# Substitutions in a minibinder against a polymerase nucleotidyl transferase domain

The target is a polymerase nucleotidyl transferase domain-containing protein from Selenomonadaceae.

Target sequence: MLTIEEIKERVTPVLKAYDVKAAYLFGSYARGDATENSDVDIRVDSGNSSKLRGWAYGGLYLDLKEALDCELDLLTCLPKKDKPLSKYFLANLKKDEVQIYG

Starting binder sequence: QVYYLDIGALQFDDDGYSGHLIHLLRKGGKVLPLLHVEFELEDSDDPDKVIVNISFEFEGRLIEFPITVPKKITVKEFMNRIRNAVLRAINQ

This is the structural model for those sequences.
Amino acid sequence: MLTIEEIKERVTPVLKAYDVKAAYLFGSYARGDATENSDVDIRVDSGNSSKLRGWAYGGLYLDLKEALDCELDLLTCLPKKDKPLSKYFLANLKKDEVQIYG
Amino acid sequence: QVYYLDIGALQFDDDGYSGHLIHLLRKGGKVLPLLHVEFELEDSDDPDKVIVNISFEFEGRLIEFPITVPKKITVKEFMNRIRNAVLRAINQ
């Protein structure tokens, strides 16, 4: 099981290479209740990176999985806040987020 | 012949009505090329639900179908429901 410091160390070179503006843990690692079988859950704020539009973020996904050597759930763009789906998404996501880059 | 998918990576498009998932695909432990899945959100007549129209190409065939999810859904459960629906479709 990784520590948050180990996660930061492993992902930083990858996030820098993809011009990521910021990144946040969410889920069990952010809450401090992760186990050996927990996925790492990461949201990235791509800013204006041209390397993360459309299907191009597949490279980021694979490189992060390689660096972490574990299961990864990745979220790159959030829906707009005024959509019914995003209201619950944003509230649930934001309550536990821990910034790990940027 | 049994495929496995991870939960994957999610990106909403700029308009917030559509997006993409990318899944790591395995068969018998062998890693295969990434599976690229598109979705489009649609309002439903039920004010508590959202229709998710799923579309992807698999083995040269276009596969498209809707699923319905609650509006009060976490990001992780949203991704998981799409992964499970896609997994069922490719394992038929």

All structures and outcomes described here are computed predictions, not experimental measurements.

## Variant 1: L21V

Leu21, in the binder's second strand, only grazes target Trp55. Swapped into the starting design, L21V is not predicted to alter binding. Val21 makes no lasting contact with the target, which suggests that the leucine contributes little to the interface. The starting design remains the best design so far.

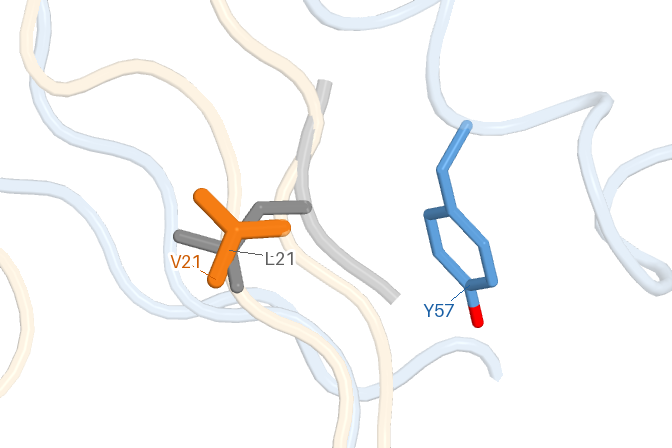
The L21V substitution near target Tyr57, with the old side chain in gray, the new one in orange and the target in blue. Here and below, any dashes link polar atoms that lie close in one sampled model; the text goes by what most predictions agree on, which may be fewer bonds.

## Variant 2: A9T

Ala9, in the binder's first strand, rests against target Tyr57, Tyr61 and Leu74. Versus the best design so far, the A9T variant is predicted to be about as good a binder. Threonine keeps the contacts with Tyr61 and Leu74 but loses Tyr57. The site appears to accept a small branched side chain without rewarding it, and Ala9 stays.

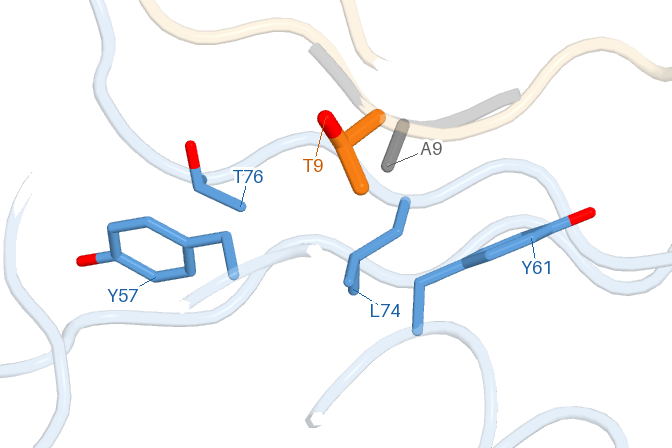
A9T with target Tyr57, Tyr61, Leu74 and Thr76.

## Variant 3: K76V

Lys76, in the binder's first helix, lies against target Asp41 and forms salt bridges with both Asp41 and Asp73. Predicted binding after K76V is about the same. Valine gives up the salt bridges and touches target Phe26 instead. The new nonpolar contact may offset the loss, or the charge pairs may be worth little in competition with water. Lys76 is retained.

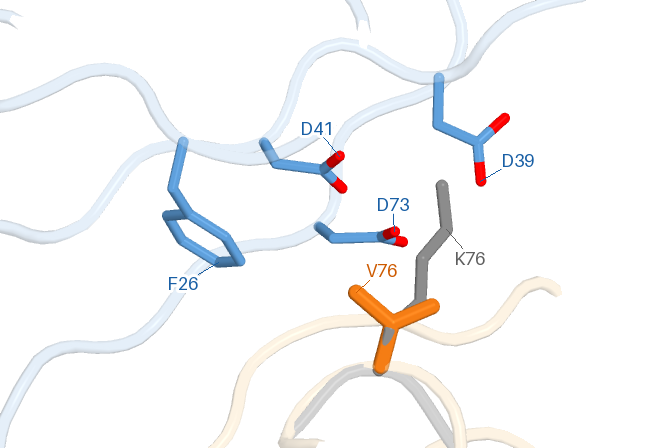
K76V with target Phe26, Asp39, Asp41 and Asp73.

## Variant 4: Q11R

Gln11, in the binder's first strand, contacts target Tyr57 and Cys77. When the binder is altered by Q11R, its modelled grip stays much as it was. Arginine touches the same two residues, and its positive charge gains no salt bridge, which may be why it adds nothing. The substitution is not carried forward.

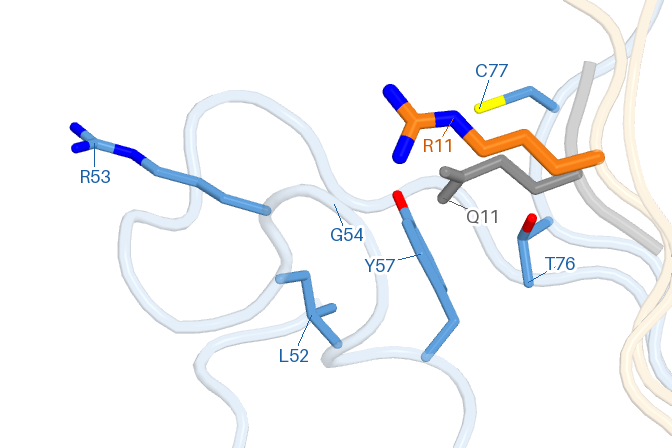
Q11R with target Leu52, Arg53, Gly54, Tyr57, Thr76 and Cys77.

## Variant 5: G8I

Gly8 sits in the loop just before the binder's first strand, where its backbone hydrogen-bonds to the backbone of target Leu74. Introduced into the best design so far, G8I is predicted to impair binding.

Ile8 leans on target Tyr61, but the hydrogen bond disappears. Binder Ala9, Gln11 and Ile22 also lose their respective contacts with target Leu74, Tyr57 and Trp55. Gains elsewhere, including a backbone hydrogen bond from binder Leu10 to target Cys77, apparently fail to compensate. Glycine probably allows the two backbones a close approach that a bulky, branched side chain disturbs. Gly8 stays.

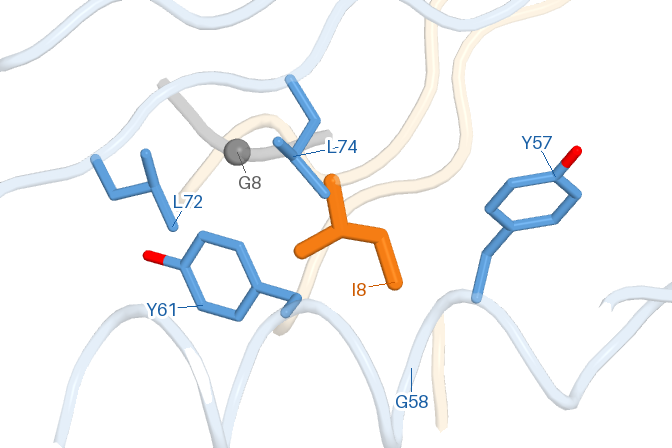
G8I with target Tyr57, Gly58, Tyr61, Leu72 and Leu74.

## Variant 6: I22L

Ile22, in the binder's second strand, lies against target Trp55 and Tyr57. Compared with the best design so far, the I22L variant is expected to bind about equally well. Leucine keeps Trp55 and loses Tyr57, while binder Met79 picks up a contact with target Asp73. Moving the branch point of an equally large hydrophobic side chain seems to be an even trade, and the substitution is set aside.

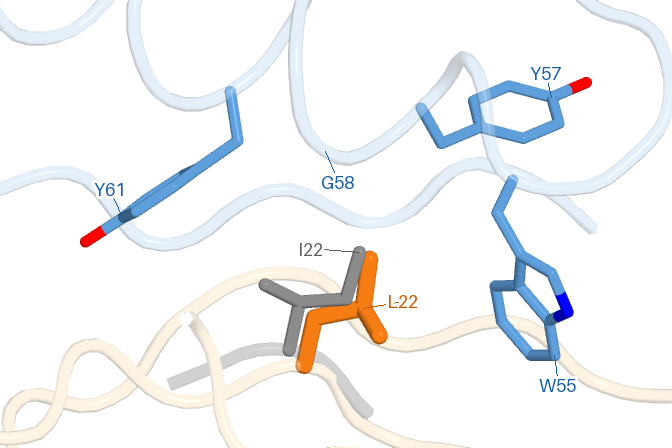
I22L with target Trp55, Tyr57, Gly58 and Tyr61.

## Variant 7: K72F

Lys72, in a binder loop, rests on target Tyr88. Computed binding after K72F is essentially unchanged. Phenylalanine meets the same tyrosine, and a backbone hydrogen bond appears between binder Asp15 and target Lys83. An aromatic ring seems to offer no advantage here over the hydrocarbon stem of lysine, so Lys72 remains.

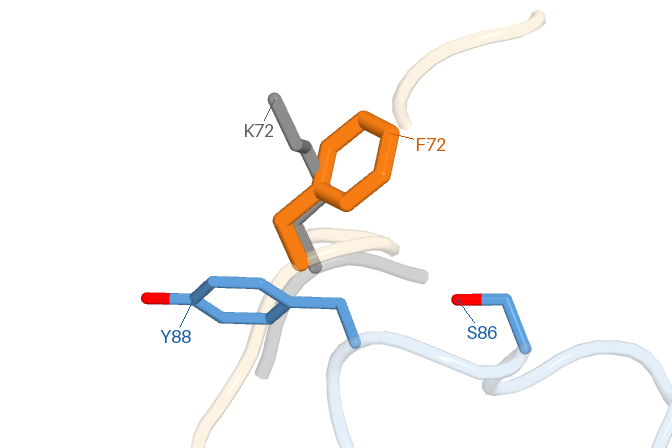
K72F with target Ser86 and Tyr88.

## Variant 8: L34K

Leu34, in a binder loop, touches Gly58 and Leu62 on a target helix. Altering the binder by L34K leaves its predicted grip about as it was. Lysine keeps only the Leu62 contact. Binder Leu24 now also reaches that residue, while binder Asp6 gains contact with target Tyr61 and loses its salt bridge to target Lys65. These shifts may roughly cancel, and Leu34 is kept.

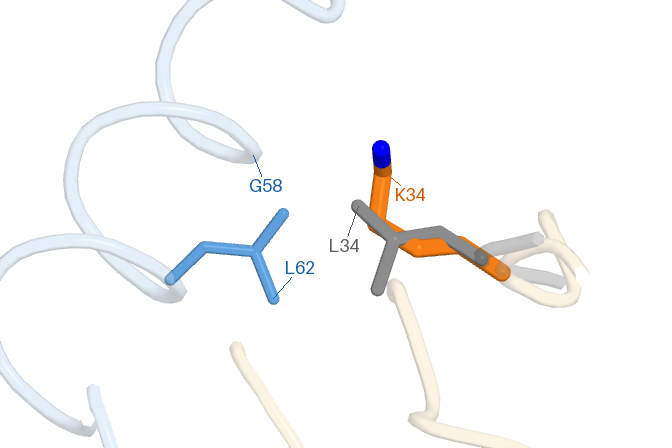
L34K with target Gly58 and Leu62.

## Variant 9: Q11M

Methionine replaces binder Gln11, the strand residue that lies against target Tyr57 and Cys77. Swapped into the best design so far, Q11M makes no appreciable difference to predicted binding. Methionine holds both contacts and adds target Thr76, but binder Ile22 loses touch with target Trp55. As with arginine, a different long side chain seems to do much the same job. Gln11 stays.

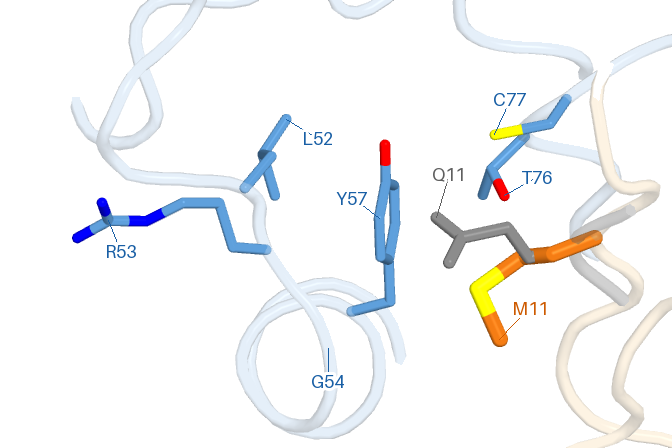
Q11M with target Leu52, Arg53, Gly54, Tyr57, Thr76 and Cys77.

## Variant 10: A9M

A long, flexible side chain replaces the methyl group of binder Ala9, which contacts target Tyr57, Tyr61 and Leu74. Versus the best design so far, the A9M variant is modelled as a comparable binder. Met9 exchanges Tyr61 for target Thr76, and binder Ile22 loses its contacts with target Trp55 and Tyr57. The larger residue may redistribute the packing without improving it. It is not adopted.

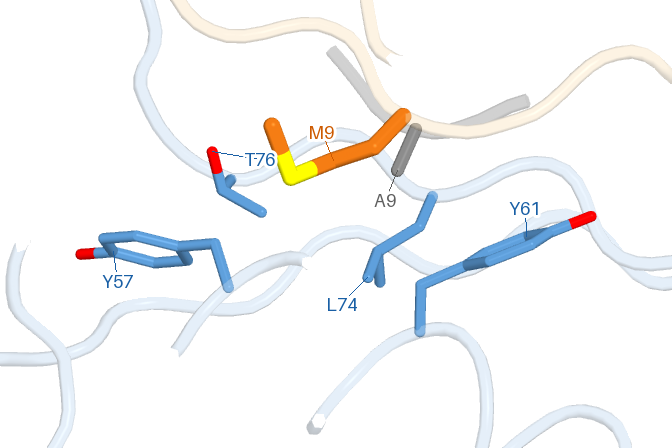
A9M with target Tyr57, Tyr61, Leu74 and Thr76.

## Variant 11: I7S

Ile7, in the loop leading into the binder's first strand, lies against target Asp73. Predicted binding after I7S is stronger.

The serine hydroxyl forms hydrogen bonds with target Glu71 and the backbone of target Leu72, while the serine backbone bonds to target Tyr61 and Glu71. Its neighbors gain contacts too: binder Asp6 settles against target Lys65 and Glu71, and the backbone of binder Gly8 bonds to target Asp73. A small polar residue probably suits this acidic patch better than a hydrophobic one and lets the loop fit more closely. I7S is carried forward, and this variant becomes the best design so far.

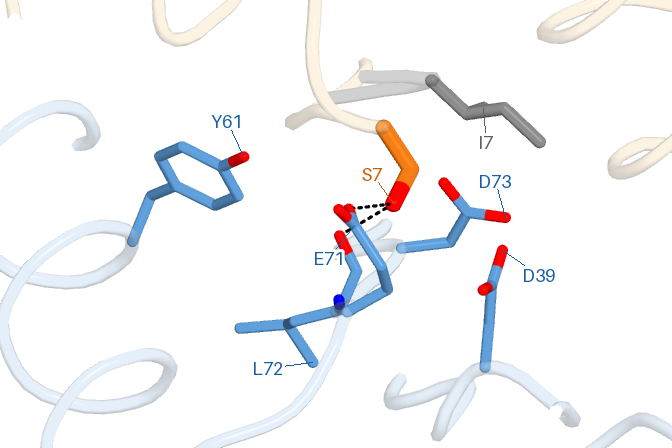
I7S with target Asp39, Tyr61, Glu71, Leu72 and Asp73.

## Variant 12: D13A

Asp13 lies in a binder loop and has no persistent contact with the target. With the binder altered by D13A, its computed grip is much as before. Alanine also stays clear of the target, so the charge at this position appears to matter little to the interface. Asp13 is retained.

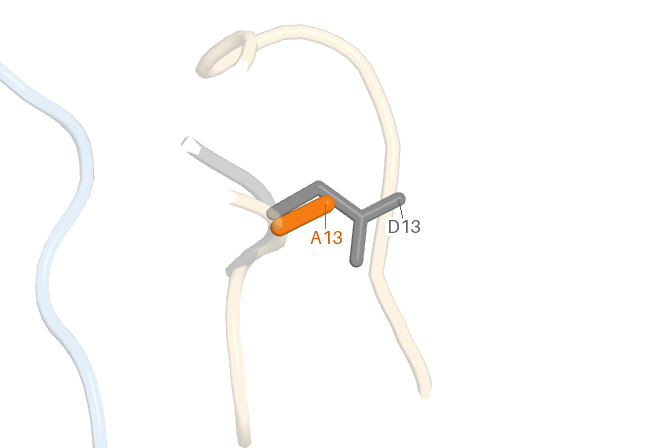
D13A, with no target residue close enough to be drawn.

## Variant 13: A9M

With Ser7 in place, binder Ala9 touches target Tyr61 and Leu74. Placed in this background, A9M is again predicted to leave binding about the same. Methionine keeps both contacts and adds target Tyr57 and Thr76. However, binder Gln11 loses its hydrogen bond to Thr76, and binder Leu34 and Glu38 part from target Tyr61 and Trp55, respectively. In both backgrounds, methionine seems to gain contacts at the expense of other binder residues. Ala9 stays.

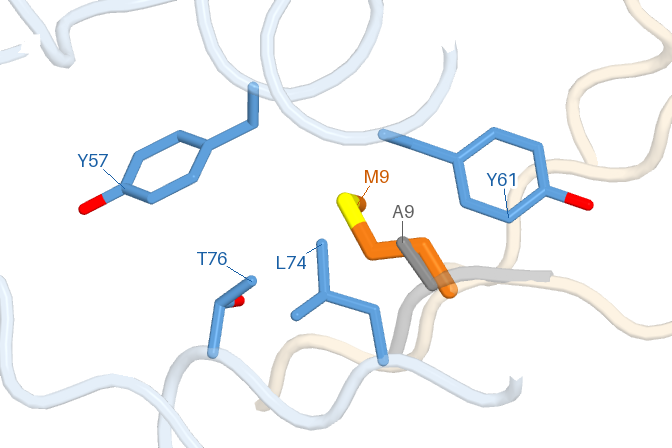
A9M beside target Tyr57, Tyr61, Leu74 and Thr76.

## Variant 14: S7F

Binder Ser7 hydrogen-bonds to target Tyr61, Glu71 and Leu72. Versus the best design so far, the S7F variant is predicted to be the weaker binder.

Phenylalanine lies against target Asp39 and Asp73 and keeps only the backbone hydrogen bond to Tyr61. The contacts that binder Asp6 and Gly8 gained alongside serine also vanish. Like isoleucine, phenylalanine puts nonpolar bulk beside carboxylates, which supports the inference that this site prefers a small hydrogen-bonding residue. Ser7 is kept.

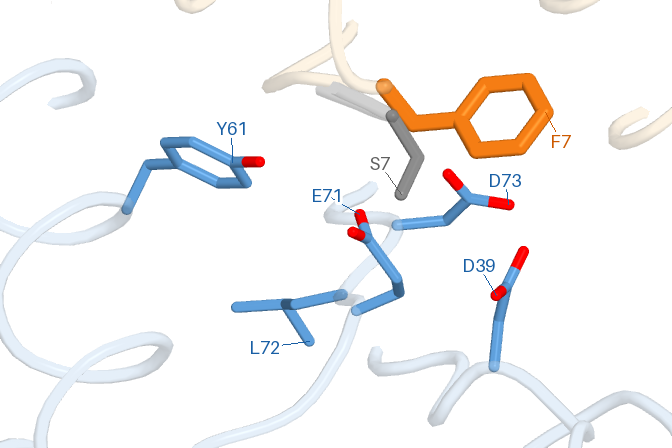
S7F with target Asp39, Tyr61, Glu71, Leu72 and Asp73.

## Variant 15: I22V

In the best design so far, Ile22 of the binder's second strand contacts target Trp55, Tyr57 and Gly58. Modelled binding after I22V is stronger.

Valine keeps Trp55 and Tyr57 and trades Gly58 for target Tyr61. Binder Gln11 gains a hydrogen bond to the backbone of target Gly54 while leaving target Cys77. Valine is one carbon smaller than either isoleucine or leucine, which performed alike, so reduced bulk may let the strand seat better against the aromatic face of this helix. I22V joins I7S in the best design so far.

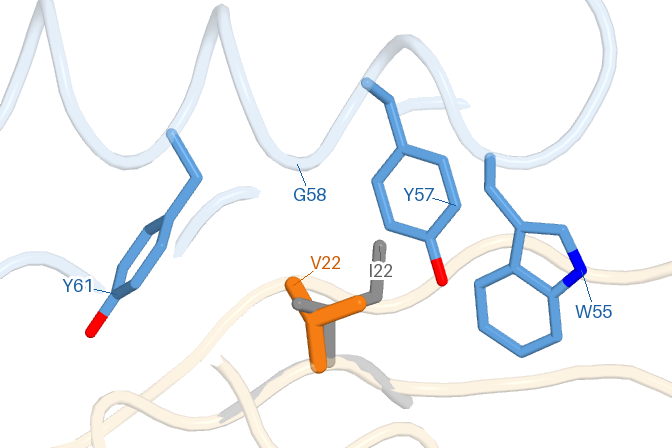
I22V with target Trp55, Tyr57, Gly58 and Tyr61.

## Variant 16: D6Q

Asp6, in the binder loop beside Ser7, touches target Lys65 and Glu71, forming a salt bridge with the first while sitting near the like charge of the second. When the binder is altered by D6Q, its predicted grip loosens.

Glutamine removes the like-charge pairing and hydrogen-bonds to Glu71, but the salt bridge is gone. Binder Ser7 loses its backbone bond to Glu71, and binder Ala9 and Gln11 lose their respective links to target Tyr57 and Gly54. New contacts from binder Gln11 to target Cys77 and from binder Lys76 to target Asp73 do not appear to make up for this. The salt bridge probably helps position the loop, outweighing the nearby repulsion. Asp6 stays.

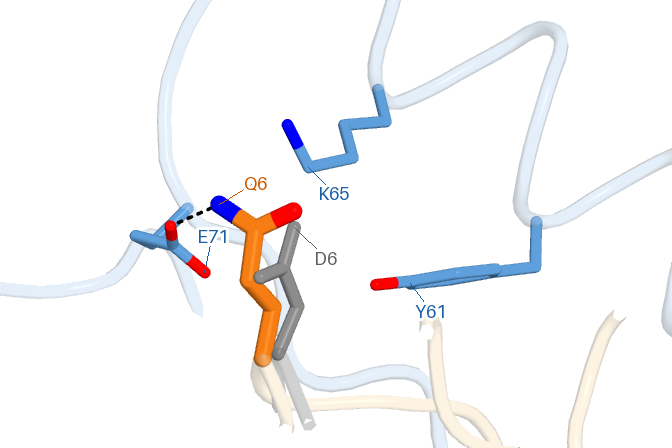
D6Q with target Tyr61, Lys65 and Glu71.

## Variant 17: K72A

Alanine replaces binder Lys72, the loop residue resting on target Tyr88. Swapped into the best design so far, K72A has little effect on expected binding. Even alanine still touches the tyrosine. Because lysine, phenylalanine and alanine perform alike, this contact seems to depend little on the side chain. The substitution is not kept.

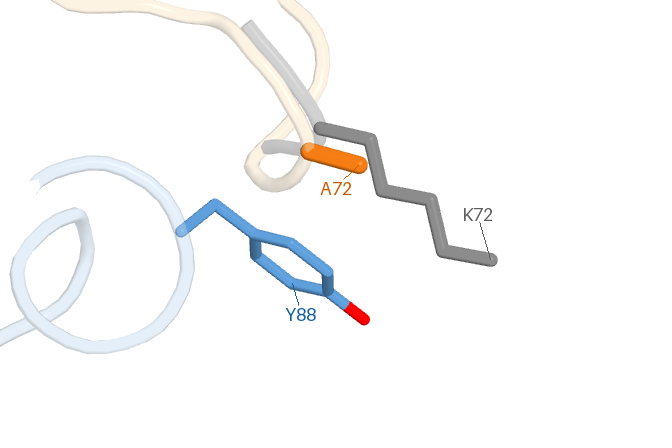
K72A with target Tyr88.

## The final design

The best design overall carries I7S/I22V. It is predicted to bind far better than the starting design, and its interface is modelled with confidence.

Final binder sequence: QVYYLDSGALQFDDDGYSGHLVHLLRKGGKVLPLLHVEFELEDSDDPDKVIVNISFEFEGRLIEFPITVPKKITVKEFMNRIRNAVLRAINQ

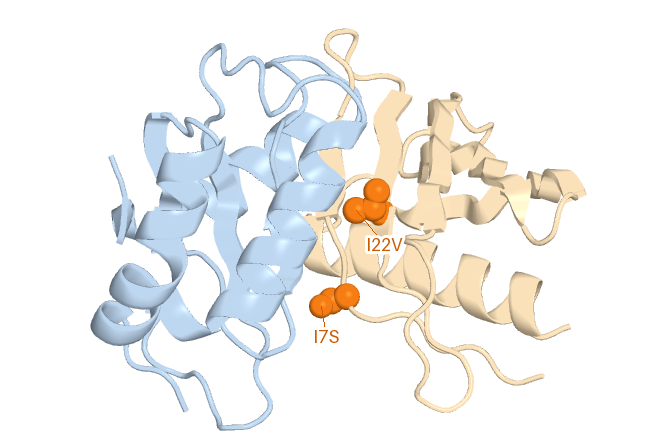
The final complex, with the target in pale blue, the binder in pale orange and the I7S/I22V side chains as orange spheres.

## What this target wants from a binder

The predictions favor a binder that pairs its backbone with the target's. Binder Gly8, Leu10 and Phe12 hydrogen-bond along target Leu74, Thr76 and Cys77, and the loop leading into this pairing is the most sensitive region tested. There the predictions favor aspartate at binder position 6 to meet target Lys65, a small hydrogen-bonding residue at 7 to meet target Glu71, and glycine at 8. They disfavor hydrophobic bulk at 7 or 8 and a neutral glutamine at 6.

Against target Trp55, Tyr57 and Tyr61, compact nonpolar side chains do well in the models. Valine is preferred at binder position 22, and alanine suffices at 9. Binder Phe12, Val75 and Phe78 form another hydrophobic cluster around target Phe89, although no variant tests its importance.

Binder positions 9, 11, 13, 21, 34, 72 and 76 tolerate the substitutions tried without predicted gain. Enlarging a side chain never improves predicted binding in these variants. Both gains come from smaller residues whose chemistry appears to match the facing surface: polar at the acidic patch and nonpolar at the aromatic helix.